Nanobody substitutions against a Segeticoccus pyridoxamine 5'-phosphate oxidase family protein

The target is a pyridoxamine 5'-phosphate oxidase family protein from Segeticoccus: MSTFISPQNSAVGTDHRGSLVLPQAACLQRVAAVPVGRVGFRSGGDVLILPVNHLVSGTTVVFRTEWGAKVEALSDGTPVSFEADAFDARSRTGWSVLVKGTAEWVTDDSECQELDRRAGASWLPAGMDPVWIRIRPEEITGRELGPLEPTAAPATPA

The starting nanobody, numbered sequentially along the chain: EVQLVESGGGLVQAGDSLRLSCTASGRLPEDDGMAWFRQAPGKEREFVSVIWPDADITDYADSVRGRFSISADSAKNTVYLQMNSLKPEDTAVYYCAVIDADNFLKRRNPNYYDHWGQGTQVTVSS

A model of the two together, with the target as the first chain:
């Protein structure tokens, strides 16, 4: 069992509903562990939310999508939000992560080839050329959801 | 108190490789990151690389990406920096440091690192 003394470190806390707040690095670990997230962005006065098959590459969230007008709205510098979650309805436990940042196209061919290898064969129809979009995180928040009775503070020996 | 001890520095020629090690004496949270920074004479300390082994996250400064590789052996509380294809511009004192998982977005800013080692000199001659 590891014991840590950290004068500057915030312990993992809870929010106003008692949910356990995840550290930023743990948020990315959670995001990497699920295959689908959602990208939210503004387009033409609307707010759109698109499901995406994403990966975590280094320190960013990337996803592959079809070329089209919506992809052009996600180009260079576009503010975006990305959300991923997992929830087990039986135990009523899970987590959610929100990443706020900016989107950009991945234009380096060797990087795209590496991402293609990681993602595997395209599920898109033959003849479509997918593009990769990177979300550079600027804010990361995440929470674990659990039973409504959170673990009480451990009894401290007097 | 956590103490960090670097080793593996030395004098080498351009194109050579070196492997640095940093061992923590004490206990660290499993979710902390460990990083390397470097400081060349007359320059500010600059980020080199960081790893969060528990989260399987690594990051590299652009100047070293593809040449340097960071890894960890959590059982030994040790982080390694494999430095390949060394250049004279890599000459610096290399420091090991520890960062909280909640400061991932600040990972390249030395002000967010809690504990620092004494440094080990790496000199690359042409």
């Amino acid at each position: 069992m590891s014991t840590f003394i950290s004068p500057q470190n915030s312990a993992v806390g809870t929010d106003h509903r008692g949910s356990l707040v995840l550290p930023q690095a743990a948020c990315l670990q959670r995001v990497a562990a699920v295959p689908v997230g959602r990208v939210g962005f503004r387009s033409g006065g609307d707010v759109l939310i698109l499901p995406v098959n994403h990966l975590v590459s280094g320190t960013t969230v990337v996803f592959r999508t079809e070329w089209g007008a919506k992809v052009e709205a996600l180009s260079d510098g576009t503010p975006v939000s990305f959300e991923a979650d997992a929830f087990d309805a039986r135990s009523r436990t899970g987590w959610s992560v929100l990443v706020k940042g900016t989107a950009e196209w991945v234009t380096d061919d060797s990087e795209c080839q590496e991402l293609d290898r990681r993602a595997g064969a395209s599920w898109l129809p033959a003849g479509m050329d997918p593009v990769w979009i990177r979300i550079r995180p600027e804010e990361i928040t995440g929470r674990e959801l659990g039973p409504l009775e959170p673990t009480a503070a451990p009894a401290t020996p007097a | 108190e956590v103490q960090l001890v670097e080793s593996g520095g030395g004098l080498v020629q351009a194109g050579d490789s070196l492997r640095l090690s940093c061992t923590a004496s004490g206990r660290l949270p499993e979710d902390d990151g460990m990083a390397w920074f470097r400081q060349a004479p007359g320059k500010e300390r600059e980020f080199v690389s960081v790893i969060w082994p528990d989260a399987d996250i690594t990051d590299y400064a652009d100047s070293v990406r593809g040449r340097f590789s960071i890894s960890a052996d959590s059982a030994k509380n040790t982080v390694y920096l494999q430095m390949n294809s060394l250049k004279p511009e890599d000459t610096a004192v290399y420091y090991c440091a520890v960062i909280d998982a909640d400061n991932f977005l600040k990972r390249r800013n030395p002000n967010y690192y809690d504990h620092w080692g004494q440094g080990t000199q790496v000199t690359v001659s042409s």

All structures and binding outcomes here are predictions drawn from modeled interfaces, not measurements.

F104H, in the binder's CDR3, gives a large predicted loss against the starting design, which remains the baseline. Phe104 lies against target Gln24, Ala25, Leu28, Thr59 and Ile140, and its backbone hydrogen-bonds to Gln24. The histidine mutant cannot be placed reliably. A polar ring probably suits this partly hydrophobic patch poorly.

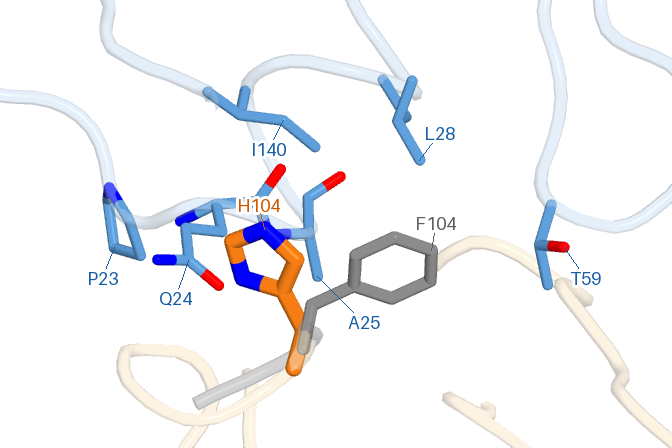
F104H laid onto the baseline pose, with the old side chain gray, the new one orange and target residues, including Gln24, Leu28 and Ile140, blue. Dashes in these pictures mark polar contacts in a single prediction; the text follows the consensus of the predictions, so the two can differ.

L105N, next along CDR3, ranks worse and is dropped. Leu105 touches target Gln24 and the strand from Pro137 to Ile140, whereas the asparagine mutant has no dependable pose. Leucine likely covers nonpolar surface there that an amide covers less well.

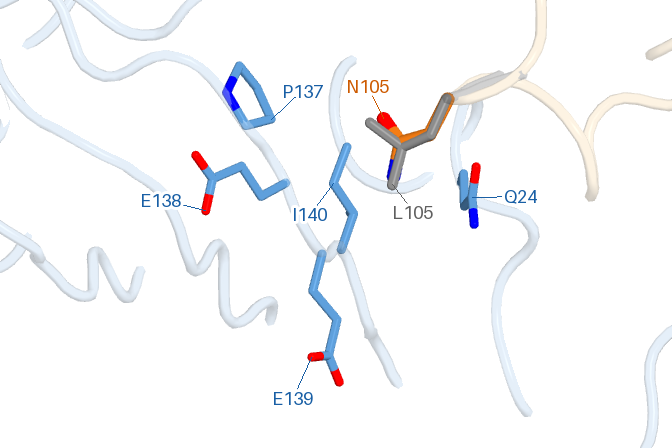
L105N on the baseline pose, beside target Gln24 and Pro137 to Ile140.

With D102Q in CDR3, predicted affinity rises, and this mutant becomes the baseline. Asp102 rests on target Pro23 and hydrogen-bonds to Gln24 through both backbone and side chain. Gln102 keeps only the bond from its own backbone. Removing the charge may help, but the contacts do not explain the gain.

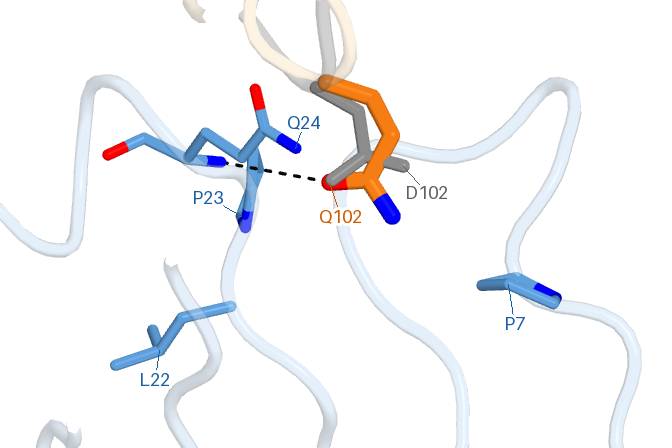
D102Q near target Leu22, Pro23 and Gln24.

A55N, in CDR2, ranks far worse, so alanine stays. In the baseline, Ala55 sits against Gln29 on the target helix; with asparagine, the binder's placement is uncertain. There may be too little room for a larger, polar group.

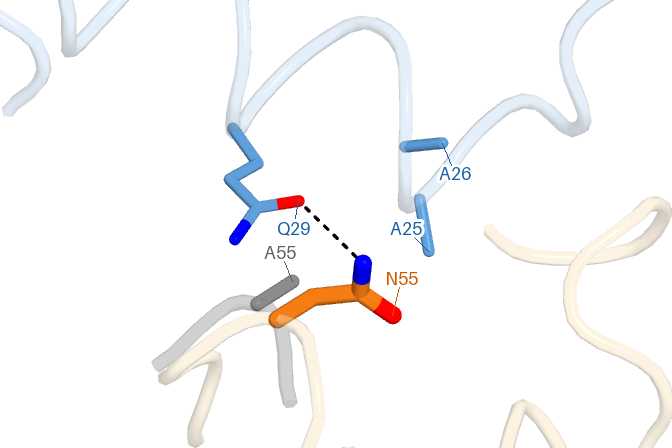
A55N facing target Ala25, Ala26 and Gln29.

I57Y/L105N, spanning CDR2 and CDR3, produces a large predicted loss and is set aside. Ile57 contacts target Ala25 and Leu28, Leu105 covers the target strand, and replacing both leaves no credible pose. L105N already ranked worse alone, on an earlier baseline, so the tyrosine's share is unclear.

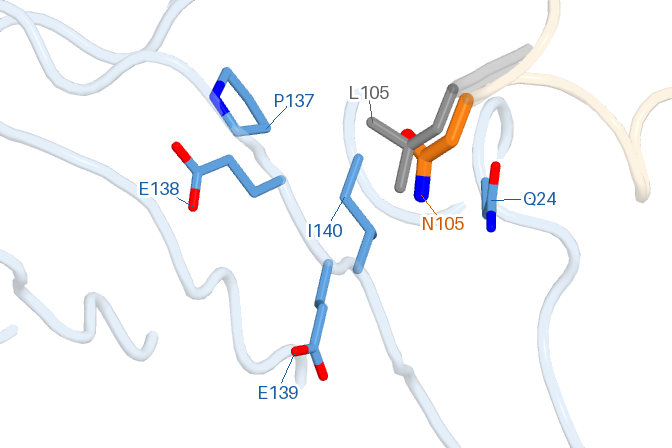
L105N from I57Y/L105N, laid onto the baseline pose by target Gln24 and Pro137 to Ile140.

D54I in CDR2 brings a predicted gain and is carried forward. Asp54 hydrogen-bonds to target Gln29 through its backbone, while Ile54 leans against that residue. Elsewhere, binder Ile57 now reaches target Thr59, and binder Gln102 meets target Pro23. Trading a carboxylate with no evident target partner for a nonpolar group may help the loops settle.

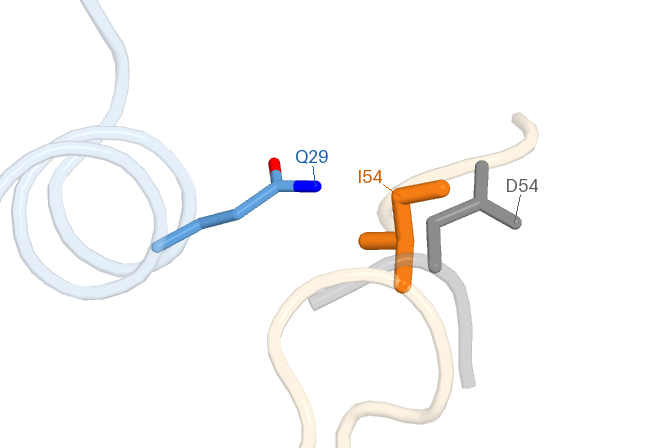
D54I next to target Gln29.

For F104W, predicted affinity falls sharply, and the baseline holds. Phe104 here touches target Gln24, Leu28, Thr59 and Ile140, but the tryptophan mutant finds no reliable seat. The double ring is plausibly too bulky for the space.

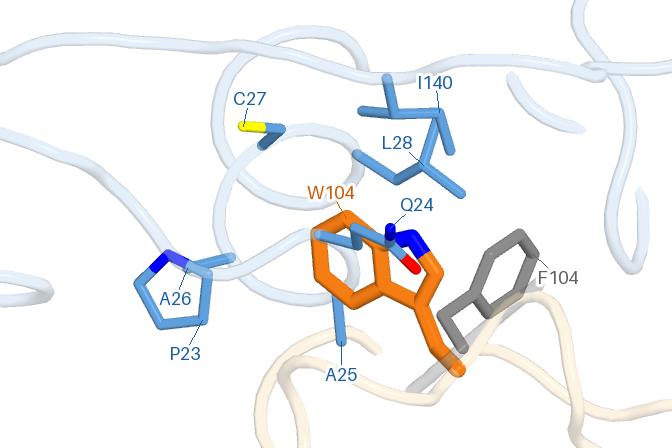
F104W overlaid on the baseline pose, among target Pro23 to Leu28 and Ile140.

F104V ranks better and becomes the baseline. Val104 retains the backbone hydrogen bond to target Gln24 and contact with Gln24 and Thr59, gives up Leu28 and Ile140, and picks up Ala25. Binder Gln102 gains a hydrogen bond to the Gln24 backbone, while binder Asp59 loses contact with target Thr59. A compact nonpolar residue may let CDR3 fit the helix more closely.

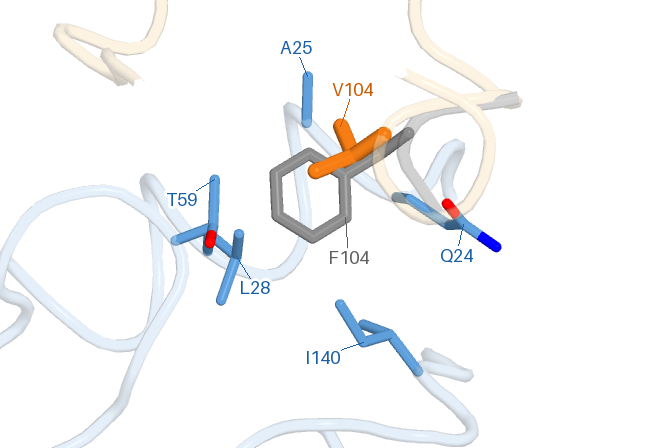
F104V with target Gln24, Ala25, Leu28, Thr59 and Ile140.

N103D in CDR3 leaves predicted affinity about level and is not adopted. The pose moves, but asparagine and aspartate both only graze target Gln24, which may be why the new charge matters little.

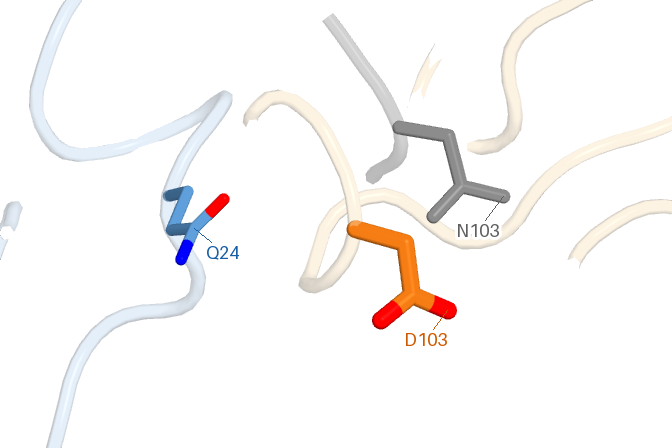
N103D alongside target Gln24.

V104E causes a large predicted loss, so valine remains. Val104 nestles against target Gln24, Ala25 and Thr59; the glutamate mutant yields no trustworthy arrangement. Burying a charge there is probably costly, in keeping with the result for polar histidine.

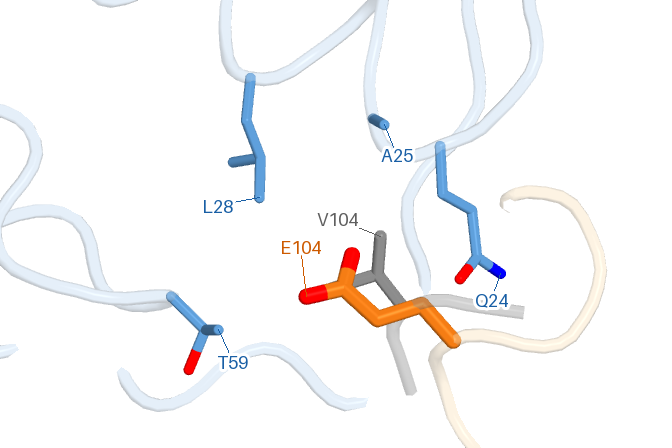
V104E on the baseline pose, near target Gln24, Ala25, Leu28 and Thr59.

T58I/L105W ranks far worse, and neither substitution is kept. Thr58 in CDR2 only brushes target Gly58 and Thr59, whereas Leu105 lies along target Pro137 to Ile140. The mutant's pose is unresolved. Crowding by tryptophan is a reasonable suspicion, though neither change is tested alone.

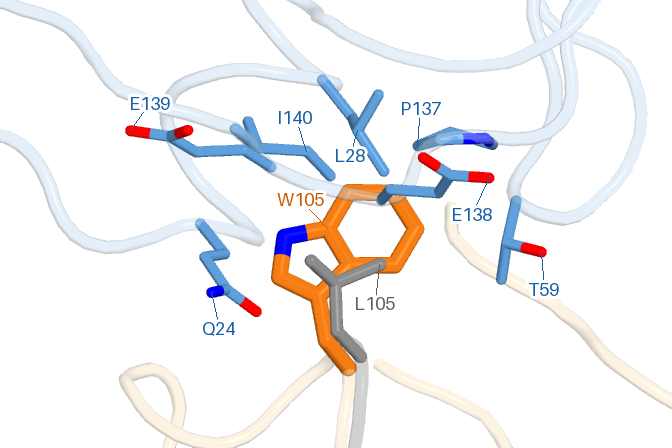
L105W from T58I/L105W, laid onto the baseline pose near target Gln24, Leu28, Thr59 and Pro137 to Ile140.

With A101D in CDR3, predicted affinity falls steeply, leaving the baseline unchanged. Ala101 touches target Pro23 and forms backbone-to-backbone hydrogen bonds with Gln24 and Ala25. Asp101 keeps all of these in a shifted pose, so lost contacts are not the explanation. One possibility is the cost of stripping water from a carboxylate so close to the target.

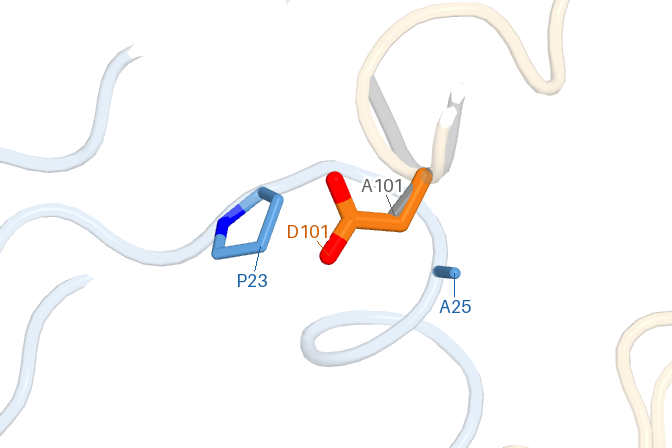
A101D by target Pro23 and Ala25, with the baseline binder laid onto the new pose.

Q102N makes essentially no difference to the ranking, and glutamine is retained. The pose shifts, and Asn102 loses the hydrogen bond from its own backbone to target Gln24, yet still touches Pro23 and bonds to the Gln24 backbone. Either neutral amide seems adequate.

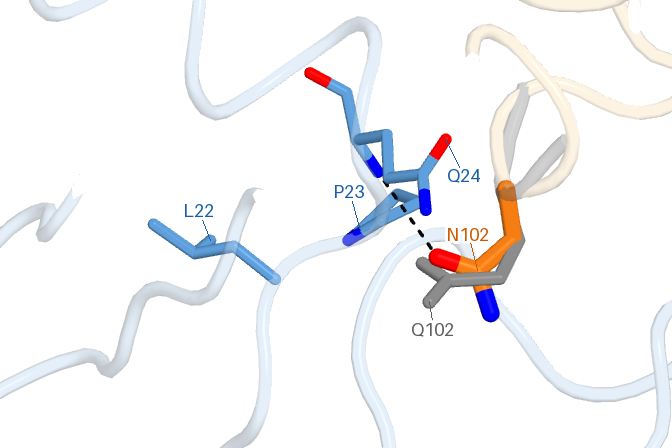
Q102N by target Leu22, Pro23 and Gln24, with the baseline binder fitted to the new pose.

V104I gives a predicted loss and is discarded. Ile104 preserves valine's contacts and adds target Leu28 as the binder shifts. The extra methylene may nudge the loop out of its preferred fit; touching more of the target does not guarantee a better ranking.

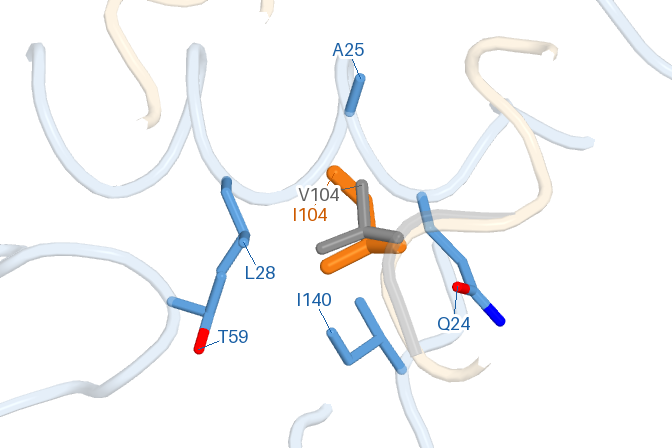
V104I among target Gln24, Ala25, Leu28 and Thr59, with the baseline binder overlaid on the new pose.

R107K/R108T, in CDR3, yields a predicted gain, and both substitutions join the baseline. Like arginine, Lys107 touches and hydrogen-bonds to target Thr59, while position 108 has no consistent target contact before or after. In the altered pose, binder Asp59 meets target Gly58 and hydrogen-bonds to the backbone and side chain of Thr59, and binder Ile57 leaves target Ala25. The new bonds may account for the gain, but neither substitution can be credited separately.

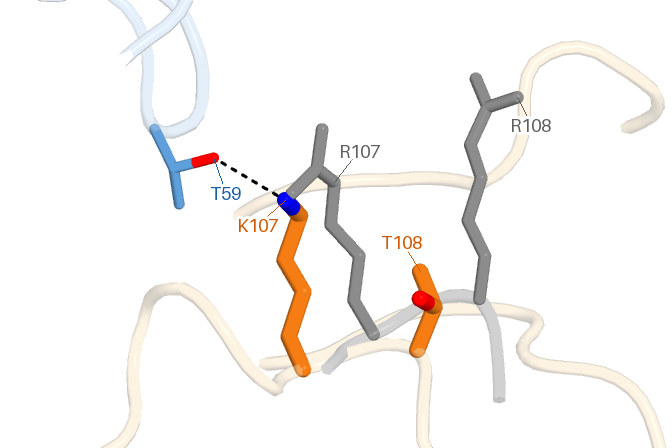
R107K/R108T with target Thr59.

L105H ranks far worse, so leucine stays. Leu105 still spans target Gln24 and Pro137 to Ile140, and the histidine mutant has no convincing placement. Although that strand includes two glutamates, it appears to favor an aliphatic partner over a polar ring.

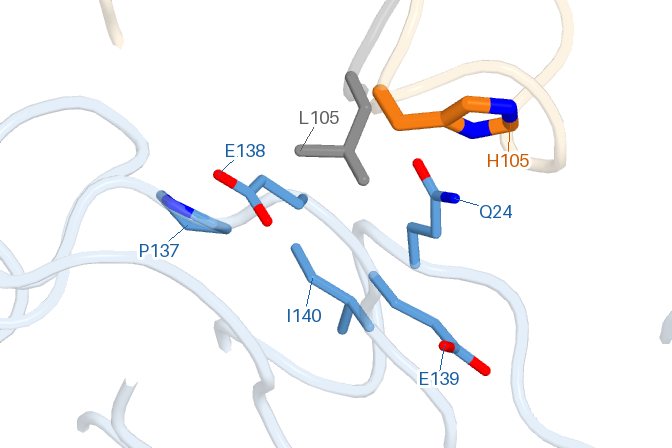
L105H laid onto the baseline pose, against target Gln24 and Pro137 to Ile140.

The best design overall carries D54I/D102Q/F104V/R107K/R108T, ranks far better than the start and has a confidently predicted interface: EVQLVESGGGLVQAGDSLRLSCTASGRLPEDDGMAWFRQAPGKEREFVSVIWPIADITDYADSVRGRFSISADSAKNTVYLQMNSLKPEDTAVYYCAVIDAQNVLKKTNPNYYDHWGQGTQVTVSS

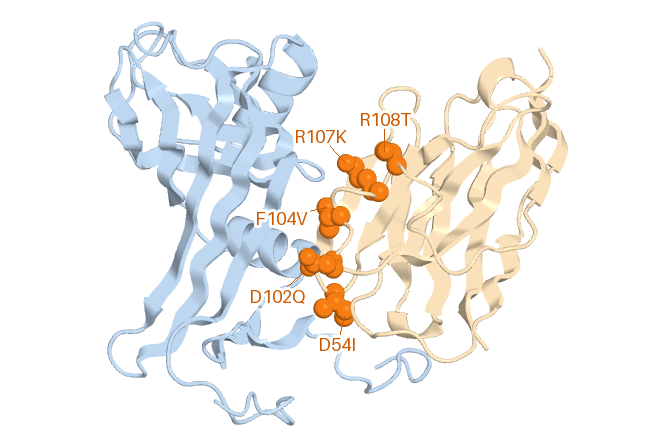
The whole final complex, with the target pale blue, the binder pale orange and side chains that differ from the start as orange spheres.

The predictions favor a binder whose CDR3 grips the start of the target helix, around Pro23, Gln24 and Ala25, through backbone hydrogen bonds from positions 101, 102, 104 and 105. They favor alanine over aspartate at 101 and a neutral amide at 102. Position 104 does best with compact, nonpolar valine, and 105 with leucine, which reaches the target strand from Pro137 to Ile140. Position 103 accepts asparagine or aspartate.

Along the target helix, at Ala25, Leu28 and Gln29, the favored CDR2 surface is largely nonpolar: Trp52, Ile54, a small Ala55 and Ile57. Hydrogen bonds link binder Asp59 and Lys107 to target Thr59, and Asp31 in CDR1 to target Ser10. Binder Asp31, Trp52 and Asp59 are never varied, and Ile57 and position 107 change only in pairs, so the needs at these sites are less certain.

The predictions argue against polar, charged or oversized side chains at binder position 104, polar replacements at 55 and 105, and aspartate at 54, 101 and 102. Overall, they favor modestly sized nonpolar side chains at the center of the interface, with polar groups placed where they have a hydrogen-bonding partner.